# Shaping an antibody against FimC

A tryptophan, its broad indole ring carried on a β-strand, is the landmark of this site on FimC, a bacterial chaperone that helps assemble pili. The rest of the site mixes nonpolar patches with charged side chains, and the binder facing it is an antibody Fv.

Target sequence: MLKQAVFPEDRETLLWLNIRGIPETQEHRKNKLHVVINSKFKFFYRPAGLTEPDYNDLRYEQKGNKINIINNTPFHITVRNFTVNDKEYTVSDMIVPFESLTVPLTAIHSNDTITASYISDFGGIISKPVTFKK

Starting Fv: VH: QVQLVQSGAEVKKPGSSVKVSCKASGYFFGDHAISWVRQAPGQGLEWIGGIDTVIEIPNYNAKFQGRVTITVDKSTTTAYMELSSLRSEDTAVYFCARNHNQPPSGRMVVWGQGTTVTVSS VL: DIQMTQSPSSLSASVGDRVTITCKASQSIDNELAWYQQKPGKAPKFLIYAASILGSGVPDRFSGSGSGTDFTLTISSLQPEDFATYFCQQYHSDPPTFGQGTKLEIK

All structures and binding changes here are computed, reflecting how a prediction rates each variant's interface, and none is measured. Each design mutates the incumbent, the best version so far. H: and L: mark the antibody's heavy and light chains, and residues without a prefix belong to FimC. Numbering runs sequentially along each chain.

## The light-chain rim

Q: L:D94 in CDR-L3 forms a salt bridge with K40. What does L:D94N do?

A: Predicted binding hardly changes, and the starting Fv remains the incumbent. The asparagine, similar in shape but uncharged, makes no lasting contact with FimC. The salt bridge seems to contribute little, as is common when water competes for both charges.

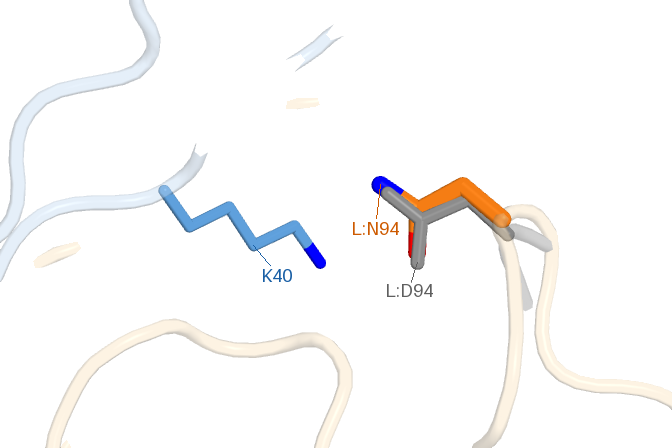
L:D94N is shown near K40, with the old side chain in gray, the new one in orange and the target in blue. Dashes in these pictures mark polar contacts in a single prediction; the text counts only contacts that most of the models share.

Q: L:S56 in CDR-L2 just grazes T102. How does L:S56Y fare?

A: It is predicted to bind about as well as the incumbent and is not kept. The longer tyrosine reaches K63 and forms a hydrogen bond, so a new contact does not necessarily bring a predicted gain.

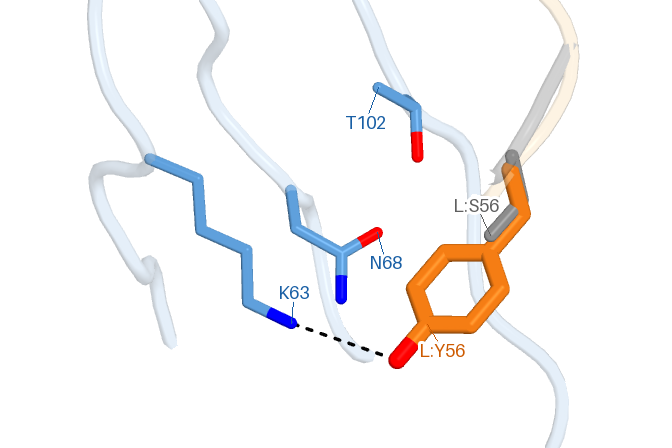
L:S56Y is shown with the target's K63, N68 and T102.

## The heavy-chain loops and CDR-L2

Q: H:D31 forms a salt bridge with R11 and rests against V96, close to the like-charged E99. H:H32 hydrogen-bonds to E99, and L:L54 lies against K66. What comes of H:D31K + H:H32Q + L:L54V?

A: This design is predicted to bind worse, and the incumbent stays. No reliable bound arrangement emerges, so the new contacts are unknown. Lysine might suit E99 but would probably repel R11, though any of the three mutations could contribute.

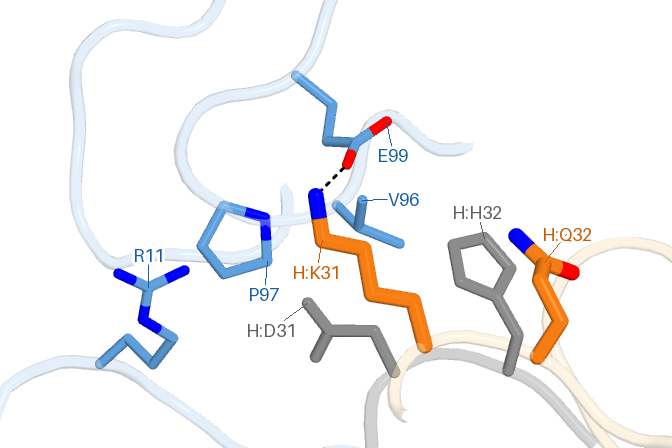
H:D31K + H:H32Q appear with R11, V96, P97 and E99.

Q: What about H:D31A alone, replacing the aspartate that touches R11 and V96?

A: Predicted binding is again worse, the complex is uncertain, and the mutation is dropped. Alanine removes both the attraction to R11 and any repulsion from E99, so the attraction appears to matter more.

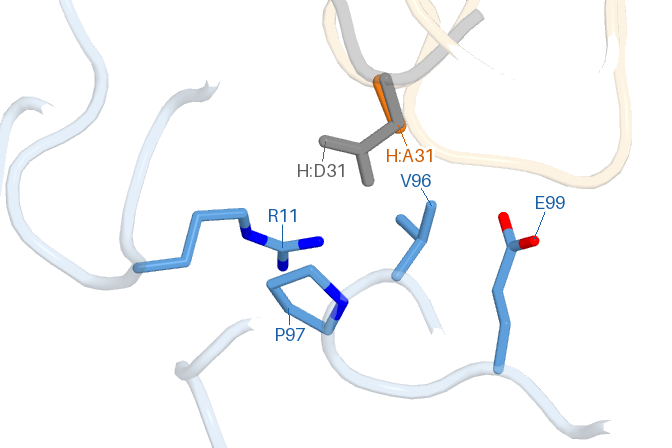
H:D31A is shown among R11, V96, P97 and E99.

Q: In CDR-H2, H:D52 brushes W16, while H:V54 sits against F7, T13 and L15. L:S56 grazes T102. What follows from H:D52R + H:V54Y + L:S56Y?

A: The design is predicted to bind far worse and is set aside. Its position on FimC cannot be modelled with confidence. Since L:S56Y alone is neutral, suspicion falls on the heavy-chain pair, whose much larger side chains may crowd this largely nonpolar patch.

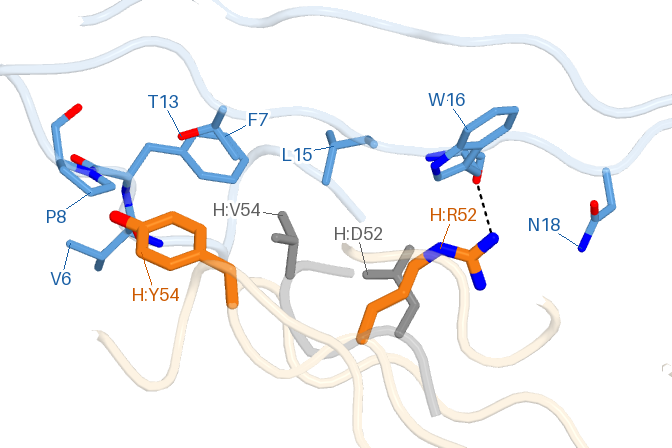
H:D52R + H:V54Y are drawn with target residues including F7, T13, L15 and W16.

Q: H:R107 in CDR-H3 makes a salt bridge with D93. What is the effect of H:R107Y?

A: Worse binding is predicted, leaving the incumbent in place. The modelled complex is too uncertain to show what the tyrosine touches. It can donate a hydrogen bond but lacks arginine's positive charge, which is probably what D93 favors here.

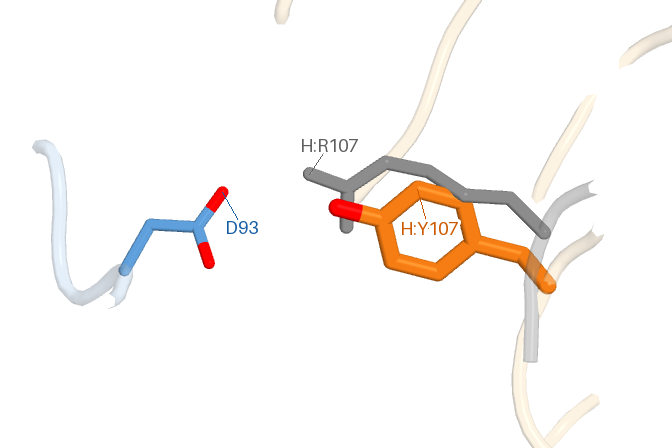
H:R107Y is shown beside D93.

Q: H:F28 in CDR-H1 leans on P8 and R11. L:L54 lies against K66, which L:G55 only skims. How does H:F28W + L:L54S + L:G55D compare?

A: It comes out level in predicted binding and is not adopted. H:W28 keeps P8 and R11 and adds T13, L:S54 still meets K66, and L:D55 hydrogen-bonds to that lysine through its backbone. Elsewhere, L:Y49 trades its hydrogen bond with D93 for one to the T102 backbone, and H:N101 leaves M94. The gains and losses may cancel, or each may be small.

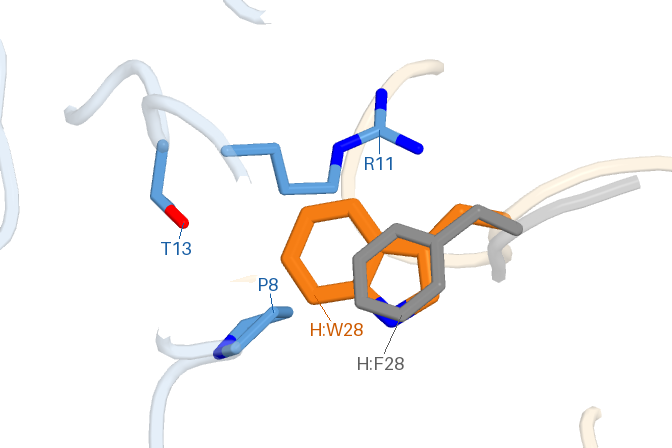
H:F28W is shown with P8, R11 and T13.

## Around the W16 strand

Q: H:P103 in CDR-H3 rests against W16, the landmark tryptophan. What happens with H:P103G?

A: This design is predicted to bind far better and becomes the incumbent. The glycine itself scarcely touches W16, but H:I55 in CDR-H2 now settles against A5, F7 and L15. Meanwhile H:V54 gives up L15 and H:N101 gives up M94.

Proline restricts the backbone, whereas glycine allows it many shapes. Freeing CDR-H3 probably lets the heavy chain reseat itself and bring the isoleucine onto nonpolar surface, so the benefit may arise away from the mutation.

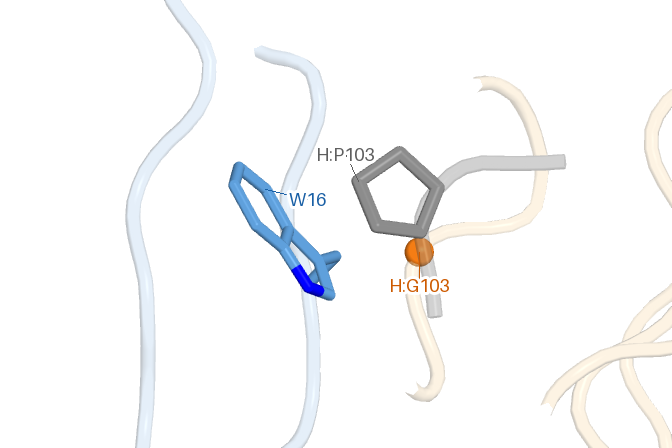
H:P103G is shown next to W16.

Q: H:D52 now lightly touches L14 and L15, and H:G103 skims W16. The framework residue L:Y49 lies against D93 and hydrogen-bonds to it. Where does H:D52I + H:G103Y + L:Y49A lead?

A: Predicted binding is about unchanged, so the glycine design stays. H:Y103 lies against W16 and K40 and hydrogen-bonds to the lysine, H:I52 grazes L15, and L:A49 has no steady partner. H:N101 gains packing with W16 and the L:H92 backbone bonds to K40, while H:H32 loses packing with E99 and H:I55 with L2 and A5.

The new contacts may offset the lost ones. A large residue can fit at H:103 in this company, suggesting that the earlier gain owes more to removing proline than to glycine's small size.

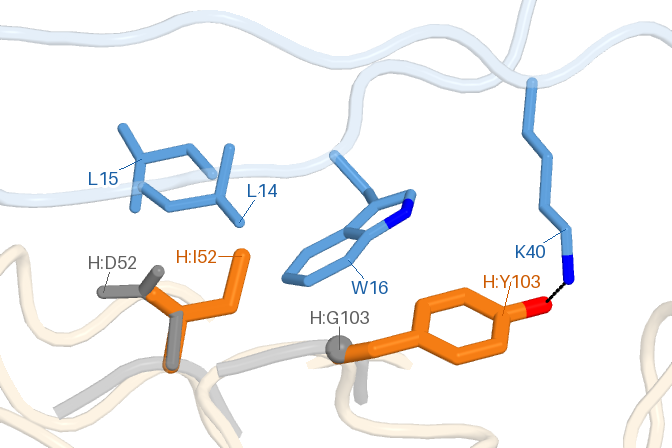
H:D52I + H:G103Y appear with L14, L15, W16 and K40.

Q: H:V54 sits on F7 and T13, while H:D52 brushes L14 and L15 and H:G103 brushes W16. What does H:D52A + H:V54I + H:G103S do?

A: It is predicted to bind worse and is discarded. H:A52 makes no stable contact, H:I54 keeps the valine's partners, and H:S103 rests on W16. Farther away, H:I55 loses A5, H:Q102 loses L14, and L:D94 loses a hydrogen bond to N18. The loops may sit less snugly, but no single mutation can be blamed.

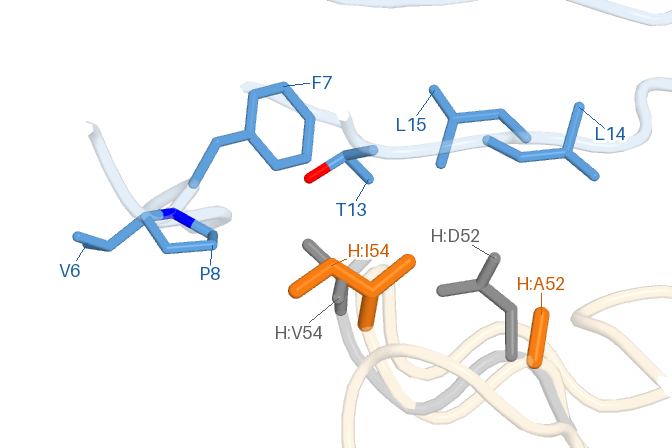
H:D52A + H:V54I are drawn with target residues including F7, T13, L14 and L15.

## The CDR-L3 and CDR-H1 flanks

Q: In this incumbent, L:D94 hydrogen-bonds to N18. How does L:D94N behave in that setting?

A: Once more, predicted binding holds steady and the mutation is not carried forward. The asparagine finds no steady partner, and H:N101 loses a hydrogen bond to W16. Neutral results in two backgrounds suggest that this charge is dispensable.

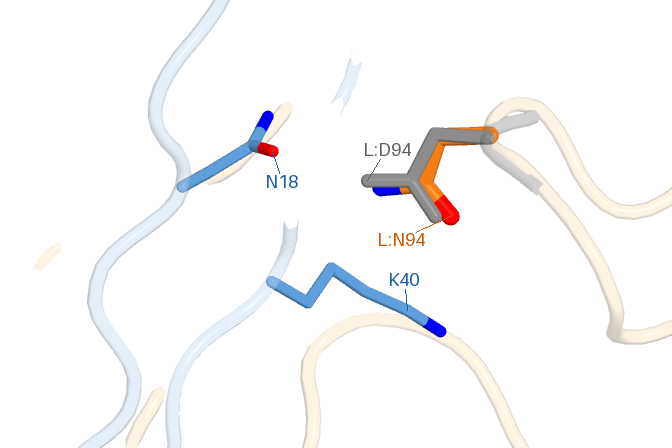
L:D94N is shown with N18 and K40.

Q: H:F28 still lies against P8 and R11. What is the result of H:F28V?

A: The prediction is for worse binding, so phenylalanine stays. Valine touches R11 but no longer P8, and H:H32 loses its packing with E99. A broad nonpolar ring probably covers the proline and the arginine's carbon chain better than a short, branched group can.

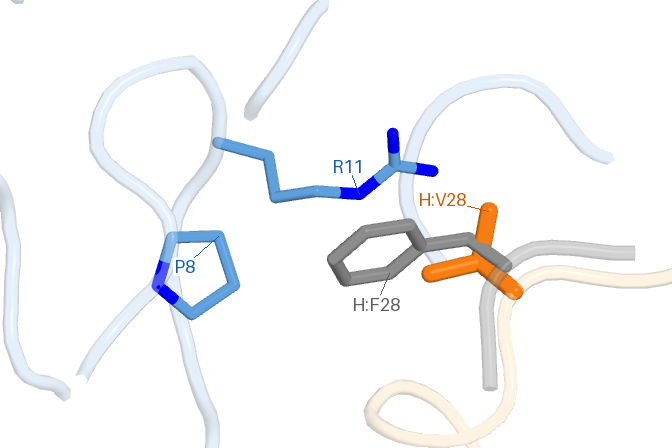
H:F28V is shown beside P8 and R11.

## The surfaces around P104 and P8

Q: In CDR-L2, L:A51 and L:S52 have no steady contact with FimC, and L:L54 now only grazes T102 and P104. What comes of L:A51E + L:S52Y + L:L54M?

A: The design is predicted to bind better, and all three mutations enter the new incumbent. L:Y52 lies against T90 and P104 and hydrogen-bonds to the T90 backbone. L:M54 meets K66 and P104, while L:E51 has no stable partner. L:Y49 also gains L101, although H:I55 loses A5 and H:H100 loses hydrogen bonds to D93 and the M94 backbone.

Fuller packing around P104 is a plausible reason, since aromatic rings and flexible methionine both fit well against proline. The credit belongs to the set as a whole.

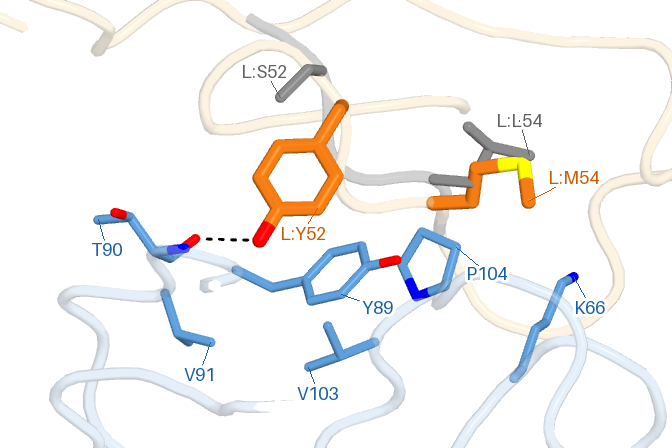
L:S52Y + L:L54M are drawn with target residues including K66, T90 and P104.

Q: L:Y52 touches T90 and P104 and bonds to the T90 backbone. What does L:Y52V change?

A: It is predicted to bind about equally well, and the incumbent keeps its tyrosine. Valine only brushes T90 and P104, and its side chain cannot form the hydrogen bond. The ring and hydroxyl thus seem unnecessary for the preceding gain, which may come from the other mutations or need only modest bulk here.

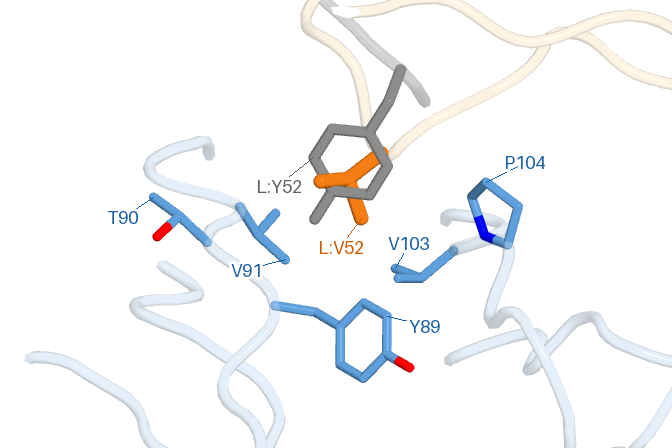
L:Y52V appears with Y89, T90, V91, V103 and P104.

Q: H:F28 continues to cover P8 and R11. How does H:F28Y fare?

A: Binding is predicted to be worse, and the incumbent stands. Tyrosine keeps both partners, so the local contacts do not explain the result. Elsewhere H:I55 loses F7 and L15, and L:Y52 loses its packing with T90, hinting that accommodating the hydroxyl shifts the whole Fv.

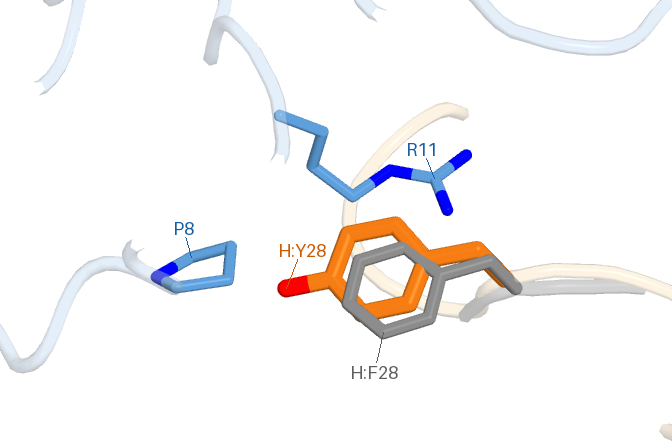
H:F28Y is shown with P8 and R11.

## The whole interface

The best design is H:P103G + L:A51E + L:S52Y + L:L54M. It is predicted to bind far better than the starting Fv, with moderate confidence in the modelled interface.

Final Fv: VH: QVQLVQSGAEVKKPGSSVKVSCKASGYFFGDHAISWVRQAPGQGLEWIGGIDTVIEIPNYNAKFQGRVTITVDKSTTTAYMELSSLRSEDTAVYFCARNHNQGPSGRMVVWGQGTTVTVSS VL: DIQMTQSPSSLSASVGDRVTITCKASQSIDNELAWYQQKPGKAPKFLIYAEYIMGSGVPDRFSGSGSGTDFTLTISSLQPEDFATYFCQQYHSDPPTFGQGTKLEIK

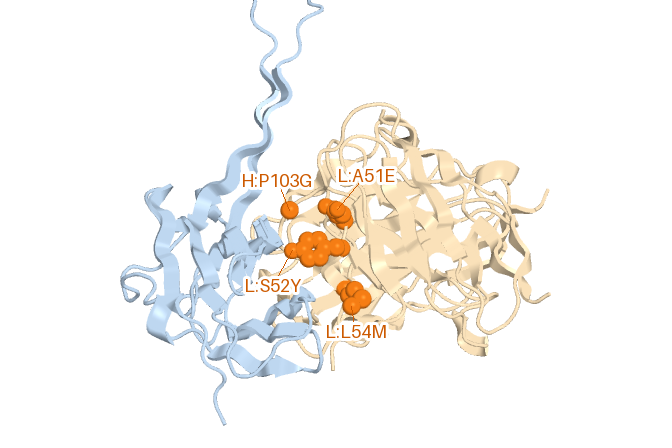
The final complex shows FimC in pale blue and the Fv in pale orange, with side chains that differ from the start as orange spheres.

The predictions favor an acid at H:31 facing R11 and a base at H:107 facing D93, since a lone uncharged replacement at either is predicted to bind worse. H:R98 also pairs with E99, though it is untested. At H:28 they prefer phenylalanine to valine or tyrosine, with tryptophan tolerated in one combination.

Near W16, they favor glycine over proline at H:103, with the nonpolar H:V54 and H:I55 covering the patch around F7 and L15. Around P104, they favor the CDR-L2 set of glutamate at L:51, tyrosine or valine at L:52 and methionine at L:54. The charge at L:94 and an added hydrogen bond from L:56 matter little.

On this computed evidence, a binder should avoid proline at H:103, loss of the charges facing R11 and D93, a small or hydroxyl-bearing side chain at H:28, and bulky residues at H:52 and H:54 together.